# A nanobody against a Streptomyces DUF4352 protein

Our target was a DUF4352 domain-containing protein from Streptomyces kronopolitis, and the site was a patch made mostly of loops.

The target sequence: MEPSETPAKTPLVAVGKSGTYTAEDSATHVKTKMQITLKDVRTVSPSEINTTSKPKGQFVVLTLTVKNIGNKDGGFHPYGLMKWEDTQTAEQDASTLEKTDVGQDIDATYRPGQNVTGDVVLDVPRMGGKVNFYDGLAAASLSFELPAD

The starting nanobody: QVKLEESGGGLVQAGGSLRLSCAASERLSDNSLVAWFRQAPGAEREFVAVIAWDGDNSYYADSVKGRFTISRDNAKVTVYLQMNNLKREDTAVYFCAVGLLFRGFRKREGYYYWGQGTQVTVSS

Predicted starting complex, target first:
Amino acid sequence: MEPSETPAKTPLVAVGKSGTYTAEDSATHVKTKMQITLKDVRTVSPSEINTTSKPKGQFVVLTLTVKNIGNKDGGFHPYGLMKWEDTQTAEQDASTLEKTDVGQDIDATYRPGQNVTGDVVLDVPRMGGKVNFYDGLAAASLSFELPAD
Amino acid sequence: QVKLEESGGGLVQAGGSLRLSCAASERLSDNSLVAWFRQAPGAEREFVAVIAWDGDNSYYADSVKGRFTISRDNAKVTVYLQMNNLKREDTAVYFCAVGLLFRGFRKREGYYYWGQGTQVTVSS
């Protein structure tokens, strides 16, 4: 391996924008290019997503379009791989196993050309800051900006 | 190889409660998911509930929300399923399964260790 002397900057994706990253299957090490568009960010109550769970902070829903723009199958499995931070709070796990009743299940393997719009439900202390997505790697693959309140 | 042993099944009247246990033979990694699935006669194995081995994140199938609670005891390497207000449609063999965070959590293909199952029968 020839590690980079200067790591590439992680793309920060604002609402309405897209970023790309290379997904790598943890078992086969097959790589493919993925694109994620951050369609919307909103807060929700437990009842709005039909859950009996209570968040530690607040539930925030990211509506994402995940597209495989490469030529091999690629996975998107966000649980355990989403971490929140802001300028005053060290990075912490934001993942939940929650889902909404809207859209398709985004936690999936994508064939080349497939795209799916669906929700990721996070648990964060507050709006603002960013959510770093780690695709099994030490450095974040993409970050998603949360609008300030 | 992790071995999983379910216990706590049995015969119960509708409206009653049972608590299932799933004991693992060795420690689980922090990135493990432990789930319950069930299979009624002639049906495919279906997802019931899942808990992350690290933290308190859990998720339930719609058919059991509000009635079932999944929990864990890391020291005993055991996951529990508290089943309240049981209905006849809850009758099934219940299976414990272990998978990883990166494999999807609601489909059986995401789980690589499985128990033998414990029968739950709900009578009217």
């Amino acid at each position: 391996m020839e590690p980079s002397e200067t790591p590439a900057k992680t793309p920060l994706v604002a609402v309405g924008k897209s970023g790309t990253y290379t997904a790598e299957d943890s078992a086969t090490h097959v790589k493919t290019k993925m694109q994620i568009t951050l369609k919307d960010v909103r807060t929700v109550s437990p009842s709005e997503i039909n859950t009996t769970s209570k968040p530690k902070g607040q539930f925030v829903v990211l509506t994402l379009t995940v597209k495989n723009i490469g030529n091999k199958d690629g996975g998107f499995h966000p649980y355990g791989l989403m971490k929140w931070e802001d300028t005053q709070t060290a990075e912490q796990d934001a993942s939940t196993l929650e889902k909404t009743d809207v859209g398709q299940d985004i936690d999936a393997t994508y064939r080349p050309g497939q795209n799916v719009t669906g929700d990721v439900v996070l648990d964060v202390p507050r709006m603002g800051g960013k959510v770093n997505f780690y695709d099994g790697l030490a450095a974040a693959s993409l970050s998603f900006e949360l609008p300030a309140d | 190889q992790v071995k999983l042993e379910e216990s706590g099944g049995g015969l119960v009247q509708a409206g009653g409660s049972l608590r299932l246990s799933c004991a693992a033979s060795e420690r689980l990694s922090d990135n493990s998911l432990v789930a319950w699935f069930r299979q009624a006669p002639g049906a495919e194995r279906e997802f019931v509930a899942v808990i992350a081995w690290d933290g308190d994140n859990s998720y339930y199938a719609d058919s059991v929300k509000g009635r079932f609670t999944i929990s864990r005891d890391n020291a005993k390497v055991t996951v529990y399923l508290q089943m309240n207000n049981l209905k006849r449609e809850d009758t099934a063999v219940y299976f414990c399964a272990v998978g990883l965070l990166f494999r999807g959590f609601r489909k059986r293909e995401g789980y690589y260790y499985w128990g033998q199952g414990t029968q739950v029968t709900v009578s009217s």

Every structure and every change in binding that I describe was computed, not measured. Numbering runs sequentially along each chain, without an antibody scheme.

The site offered aromatic and hydrophobic surface at His77, Tyr79 and Leu97, among charged residues including Glu98, Lys99, Asp105 and Asp107. In the starting model, all three of the nanobody's binding loops, the CDRs, met target Tyr79, while CDR2 and CDR3 also reached Leu97 and Lys99. Each mutant was made from the best design so far, which I'll call the incumbent, and every replacement was in the binder.

## CDR2 and its neighbours

Let's begin with Asn57Asp. The thing to know is that it greatly weakened the predicted interaction. The asparagine had rested against target Tyr79 and Leu97, hydrogen bonding to Tyr79 and the Ser95 backbone. With aspartate, no reliable bound arrangement emerged. Aspartate has nearly the same shape, but it is charged and lacks the amide's hydrogen-bond donor, which may have suited these neighbours poorly. We kept the starting design.

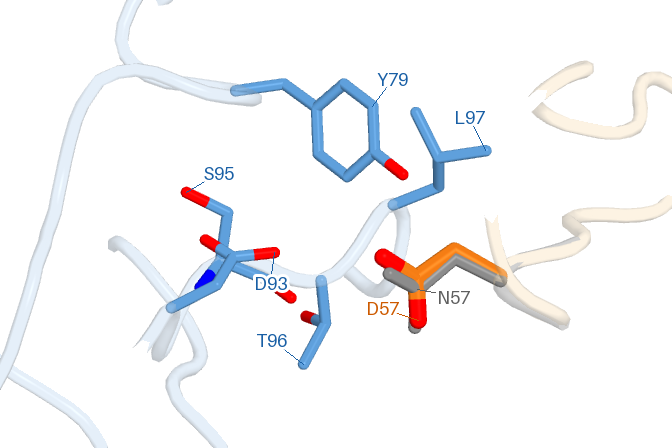
Asn57Asp is overlaid on the earlier design's pose, with the old side chain gray, the new one orange, and target Tyr79, Asp93, Ser95, Thr96 and Leu97 blue. These views use one predicted model apiece and draw its polar contacts as dashes; the text goes by what most predictions agree on, which may be fewer bonds.

Modelling suggested that, upon Tyr59Phe + Phe102Tyr, the binder lost much of its affinity. Binder Tyr59 had lain along target Leu97, Glu98 and Lys99, and binder Phe102 against target Leu81. One ring lost a hydroxyl, the other gained one, and the mutant could not be placed with confidence. We could not blame either replacement separately, and both were dropped.

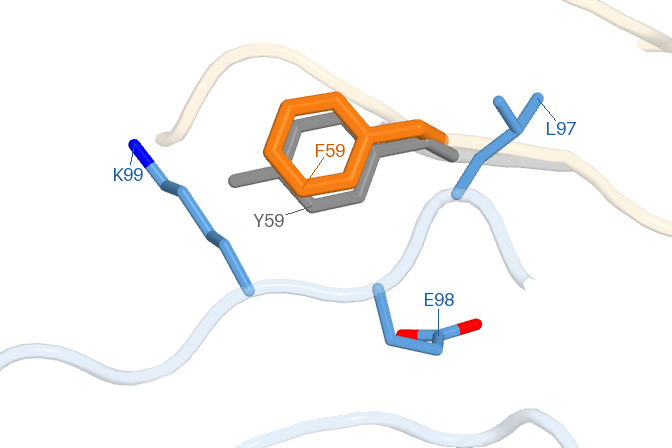
Tyr59Phe is shown with target Leu97, Glu98 and Lys99.

With Asp54Val in place, the binder roughly matched the incumbent in predicted binding. The aspartate had only grazed target Tyr79, and valine found no lasting partner. Trading charge for a hydrophobic branch apparently mattered little at this fringe, so the incumbent stayed.

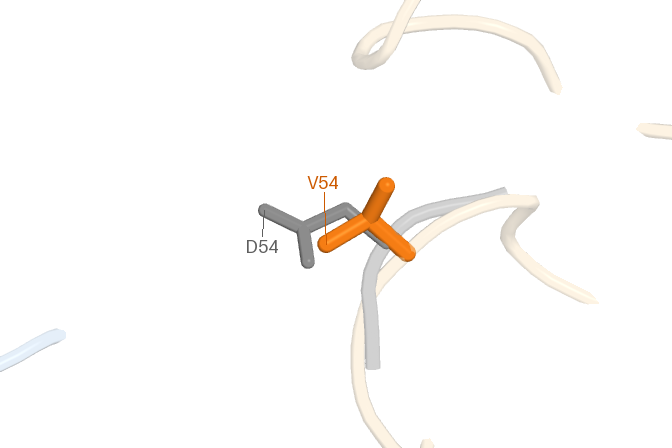
Asp54Val is shown with no target residue near enough to draw.

Gly55Ser + Ser58Thr reinforced the modelled interaction. Serine at position 55 brushed target Tyr79, where glycine had made no stable contact. At position 58, light touches on target Ser53, Leu97 and Glu98 gave way to a hydrogen bond with Ser53. Threonine's branch may have helped orient its hydroxyl, although the credit belonged to the pair. This mutant became the incumbent.

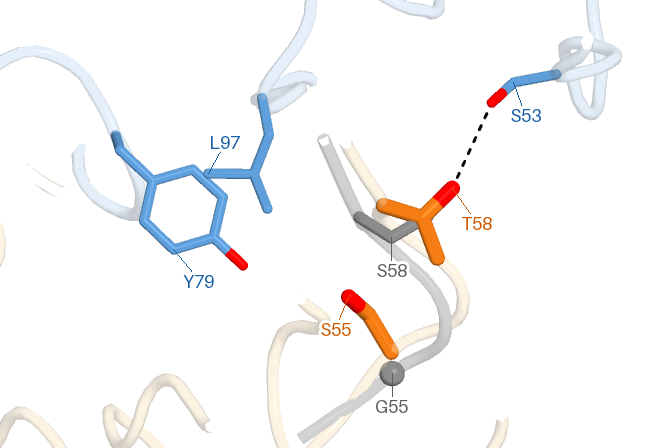
Gly55Ser + Ser58Thr is shown with target Ser53, Tyr79 and Leu97.

## Along CDR3

The Tyr112Asp mutant was predicted to associate more readily than the incumbent, and took its place. Neither side chain held a steady contact with the target, and elsewhere binder Ala52 eased away from target Tyr79. The contacts did not explain this gain.

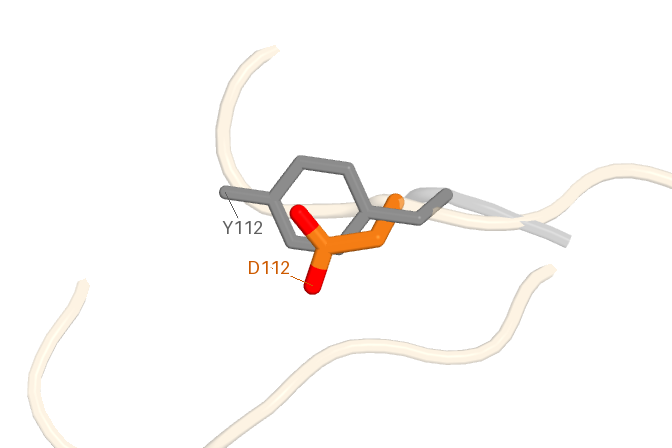
Tyr112Asp appears with no target residue within drawing distance.

What mattered about Gly104Leu was that it strengthened the computed interaction. Glycine had merely skimmed target His77 and Asp107. Leucine settled against His77, and its backbone hydrogen bonded to Asp107.

The neighbours shifted too. Binder Arg103 reached target His77, and binder Phe102 moved from target Leu81 to Tyr79, which binder Leu33 and Leu101 released. My reading is that leucine supplied hydrophobic surface while restraining a flexible loop. It was carried forward.

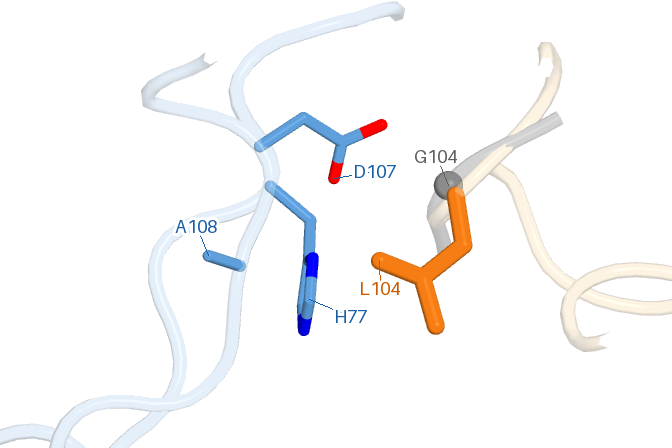
Gly104Leu is shown with target His77, Asp107 and Ala108.

Upon Phe102Tyr + Phe105Ile, the binder gained affinity in the model, giving us a new incumbent. The ring at position 102 still lay against target Tyr79 and Gly80. Isoleucine preserved phenylalanine's contact with target Leu97 and added a hydrogen bond from its own backbone to Asp107, while binder Leu104 reached target Ala108. A smaller side chain at 105 perhaps let the loop sit closer, but neither replacement was tested alone.

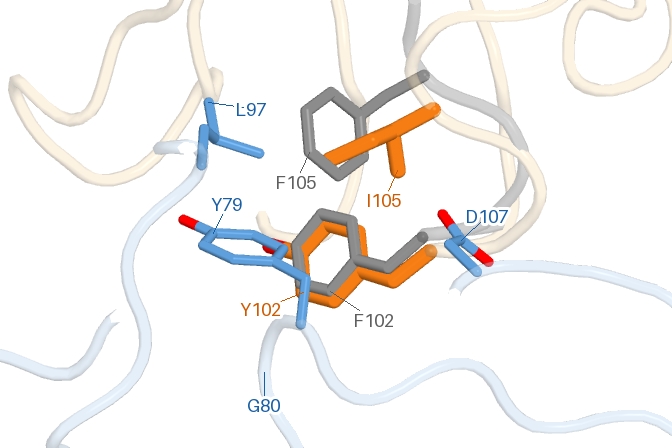
Phe102Tyr + Phe105Ile appears beside target Tyr79, Gly80, Leu97 and Asp107.

## Around target His77, Tyr79 and Leu97

Carrying Ala52Val + Arg103Ser, the binder fell far below the incumbent in predicted binding. Binder Ala52 had lightly touched target Tyr79 and Leu97, and binder Arg103 had leaned on target His77. The mutant gave no trustworthy complex and was set aside. Crowding by valine, lost packing from arginine, or both could have been responsible.

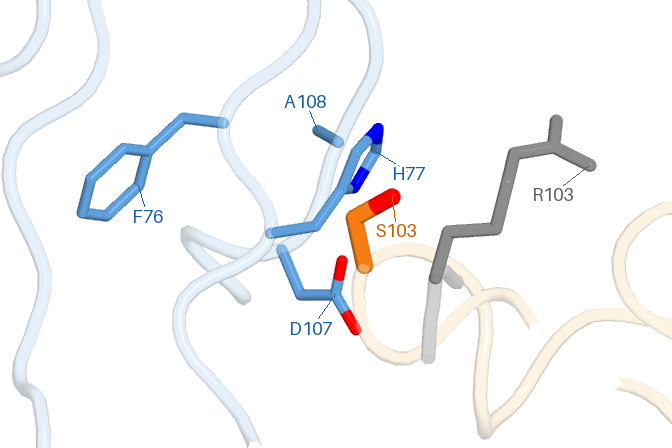
Arg103Ser is overlaid on the earlier design's pose, beside target Phe76, His77, Asp107 and Ala108.

Due to Leu33Lys, the predicted interaction was badly undermined. By now this CDR1 leucine rested on target Leu97, whereas lysine found no consistent partner. Target Tyr79 also traded its hydrogen bond with binder Asn57 for one with Arg106, and met binder Ile105. A charge was probably unwelcome where leucine had met leucine, and we kept Leu33.

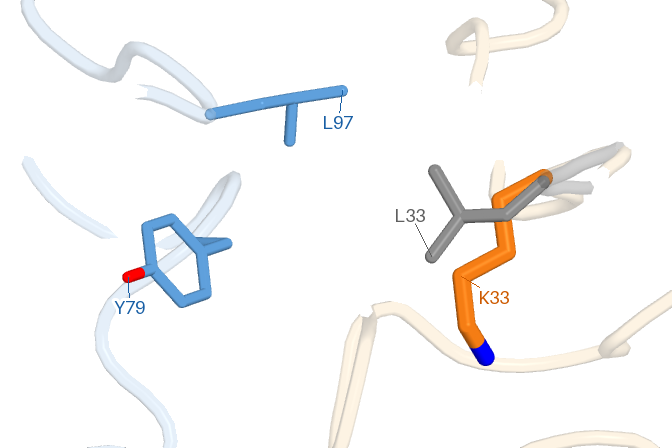
Leu33Lys is shown with target Tyr79 and Leu97.

The Arg103Gly mutant was expected to associate about as readily as the incumbent. Arginine's packing against target His77 dwindled to faint contact with His77 and Asp107, and binder Tyr102 came off target Tyr79. The incumbent stayed, but its long side chain here looked dispensable. That cast suspicion on valine in the earlier Ala52Val + Arg103Ser pair, without clearing serine.

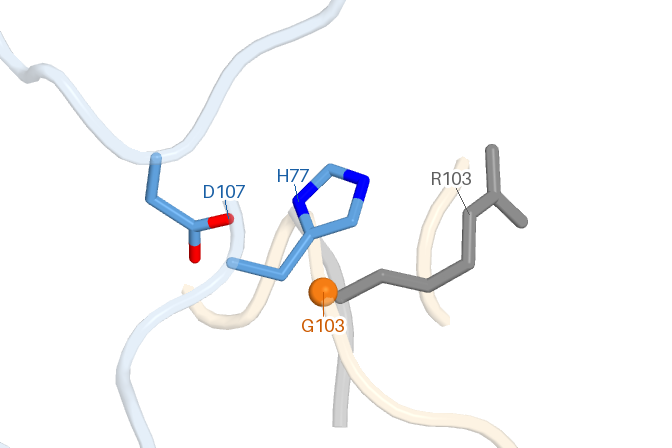
Arg103Gly appears beside target His77 and Asp107.

The point about Asn57Gln + Tyr102His was that it left the modelled interaction essentially alone. Glutamine gave up target Tyr79 but stayed against Leu97, hydrogen bonding to the Ser95 and Leu97 backbones. Histidine kept target Tyr79 and lost Gly80, while binder Ile105 moved from target Leu97 to Tyr79. Set beside the aspartate result, this suggested that a neutral amide suited position 57. The pair was not adopted.

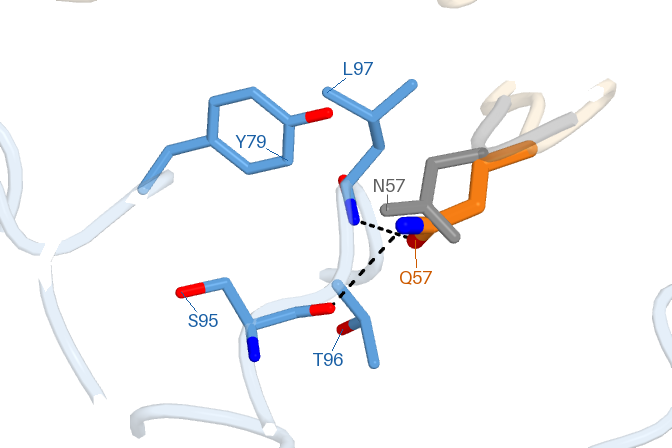
Asn57Gln is shown with target Tyr79, Ser95, Thr96 and Leu97.

## Beside target Lys99

Modelling indicated that, upon Arg106Asn, the binder lost affinity. Arginine had formed a salt bridge with target Asp105, hydrogen bonded to the Leu97 backbone and lain against Lys99. The shorter, neutral asparagine kept only the Lys99 contact.

Elsewhere, binder Leu104 traded packing on target Ala108 for Asp107, binder Ile105 gained target Tyr79 and Lys99, and binder Asn57 lost its bond to Tyr79. That reshuffling apparently could not replace arginine's reach and charge, so arginine stayed.

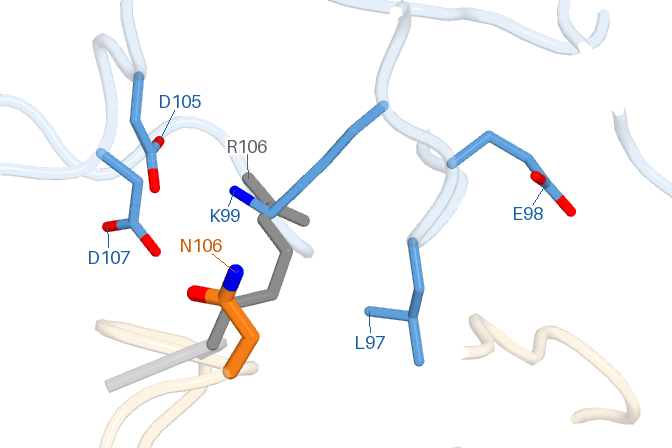
Arg106Asn appears among target Leu97, Glu98, Lys99, Asp105 and Asp107.

With Tyr59Pro in place, the binder was predicted to underperform the incumbent by a wide margin. Proline retained contact with target Leu97 and Glu98 but missed Lys99, and binder Arg106 lost its salt bridge. Binder Asn57 exchanged its bond to target Tyr79 for bonds to Glu98 and the Leu97 backbone. Losing the broad aromatic ring, or constraining the backbone, plausibly outweighed those additions. We kept tyrosine.

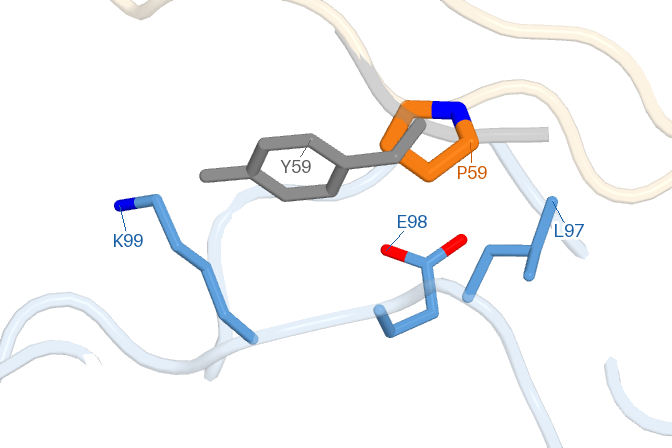
Tyr59Pro is shown with target Leu97, Glu98 and Lys99.

## The start of CDR2, with CDR3 alongside

Ala52Phe + Leu104Ile severely undermined the computed interaction, and neither was kept. No dependable placement remained to inspect. Phenylalanine may have crowded target Tyr79 and Leu97, which alanine had just reached. Isoleucine, branching nearer the backbone, might also have disturbed leucine's fit against target His77 and Ala108 or its backbone bond to Asp107.

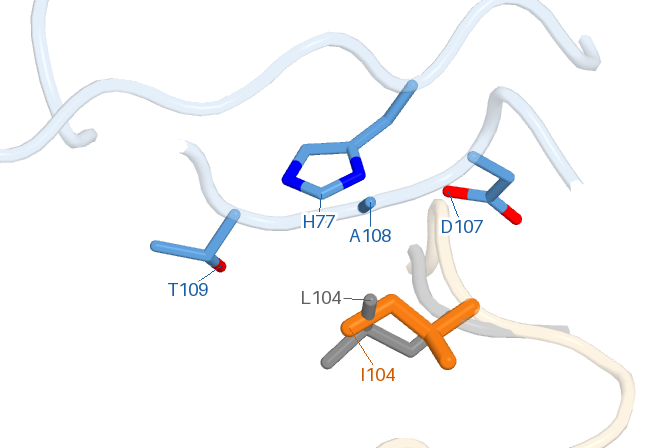
Leu104Ile is overlaid on the earlier design's pose, beside target His77, Asp107, Ala108 and Thr109.

The Ala52Trp mutant was predicted to associate far less readily than the incumbent, and was discarded. Again there was no convincing complex, but here position 52 had changed alone. I would infer that alanine's light contact with target Tyr79 and Leu97 marked a tight space, with no room for a large ring.

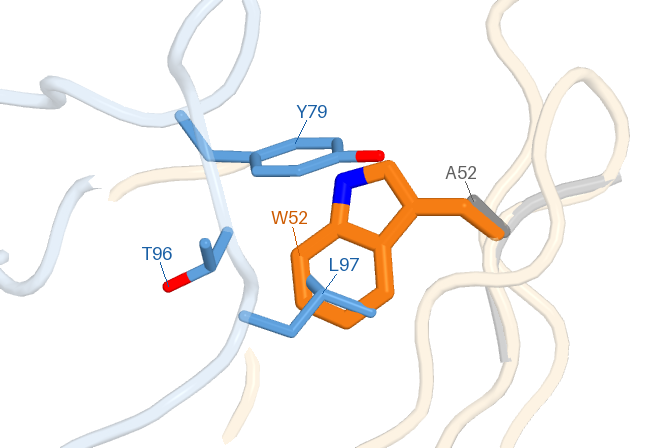
Ala52Trp is overlaid on the earlier design's pose, beside target Tyr79, Thr96 and Leu97.

As for Ala52Ser, it left the predicted interaction much as it was. Serine still grazed target Leu97. Target Tyr79 lost its hydrogen bond to binder Asn57, but gained one to Arg106 and packing from Ile105. Small size seemed more important than polarity at position 52, and that particular Asn57 bond appeared replaceable. The incumbent stood.

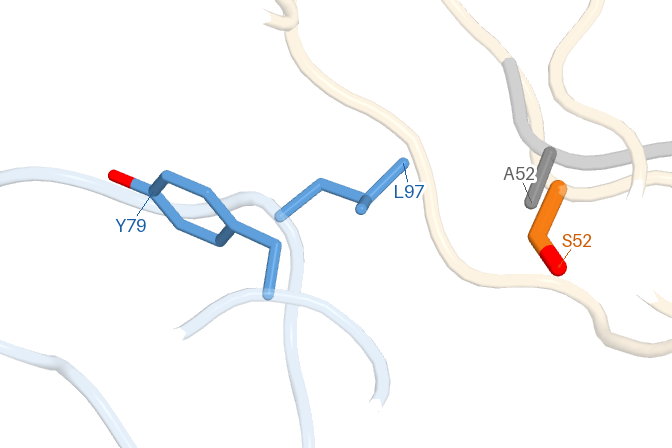
Ala52Ser appears beside target Tyr79 and Leu97.

Upon Val50Tyr, the modelled affinity dropped sharply. Like valine, tyrosine lay against target Leu97, and it even added a hydrogen bond to that residue's backbone. However, binder Ile105 moved from target Leu97 to Tyr79, whose hydrogen bond passed from binder Asn57 to Arg106. Similar shifts had been tolerated before, so the contacts alone did not explain the loss. Excess bulk was one possibility, and valine stayed.

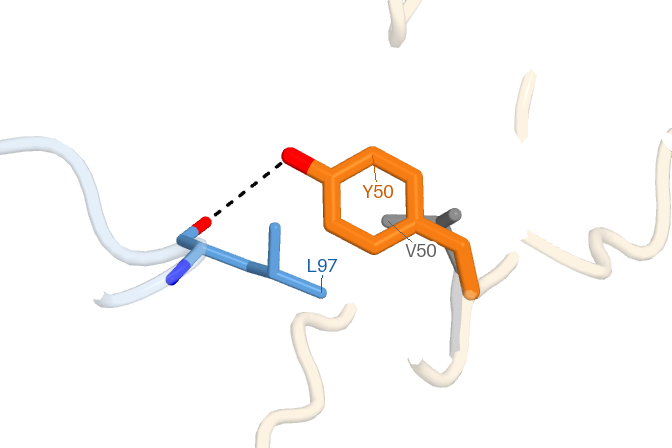
Val50Tyr is shown with target Leu97.

With Ala52Gly + Arg106Leu, the binder underperformed the incumbent in predicted binding. Glycine only brushed target Leu97. Leucine maintained contact with target Lys99 but lost the Asp105 salt bridge and the Leu97 backbone bond. Binder Tyr102 and Ile105 gained target Leu97 and Tyr79 respectively, while binder Asn57 lost its Tyr79 bond. This echoed Arg106Asn, though glycine may have contributed, and neither replacement was retained.

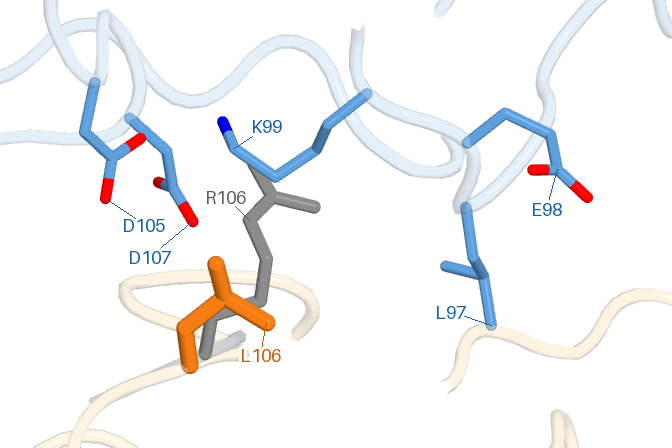
Arg106Leu appears among target Leu97, Glu98, Lys99, Asp105 and Asp107.

## The whole interface

The best design overall carried Gly55Ser + Ser58Thr + Phe102Tyr + Gly104Leu + Phe105Ile + Tyr112Asp. It was predicted to bind far better than the start, with a confidently modelled interface.

Its sequence: QVKLEESGGGLVQAGGSLRLSCAASERLSDNSLVAWFRQAPGAEREFVAVIAWDSDNTYYADSVKGRFTISRDNAKVTVYLQMNNLKREDTAVYFCAVGLLYRLIRKREGYDYWGQGTQVTVSS

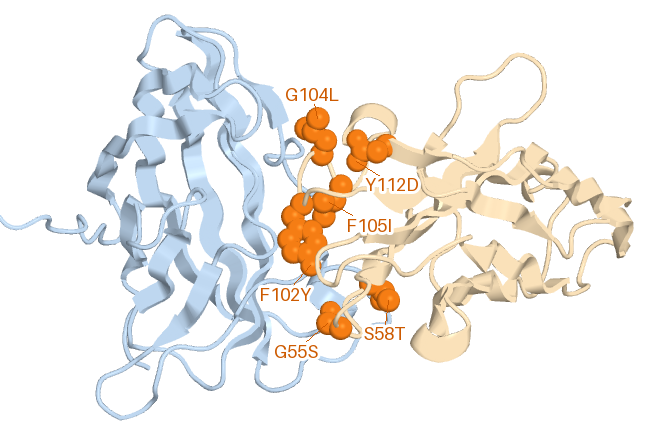
The final complex shows the target in pale blue and the binder in pale orange, with side chains that differ from the start as orange spheres.

So what did this target want? The predictions favored hydrophobic company for target Leu97, supplied by binder Leu33, Val50, Tyr59 and Ile105. In CDR2 they also favored a small residue at 52 and a neutral amide at 57. Thr58, which arrived with Ser55, offered a hydrogen bond to target Ser53.

In CDR3, they favored an aromatic ring at 102 against target Tyr79, leucine at 104 against target His77 and Ala108, and a backbone at 104 and 105 placed to hydrogen bond with target Asp107. Arginine at 106 provided the length and charge to reach target Asp105. Aspartate was preferred at binder position 112 for no visible reason, while 54 and 103 each tolerated the replacement tried alone.

The predictions argued against bulk at binder positions 50 and 52, lysine at 33, aspartate at 57, proline at 59, and giving up the arginine at 106.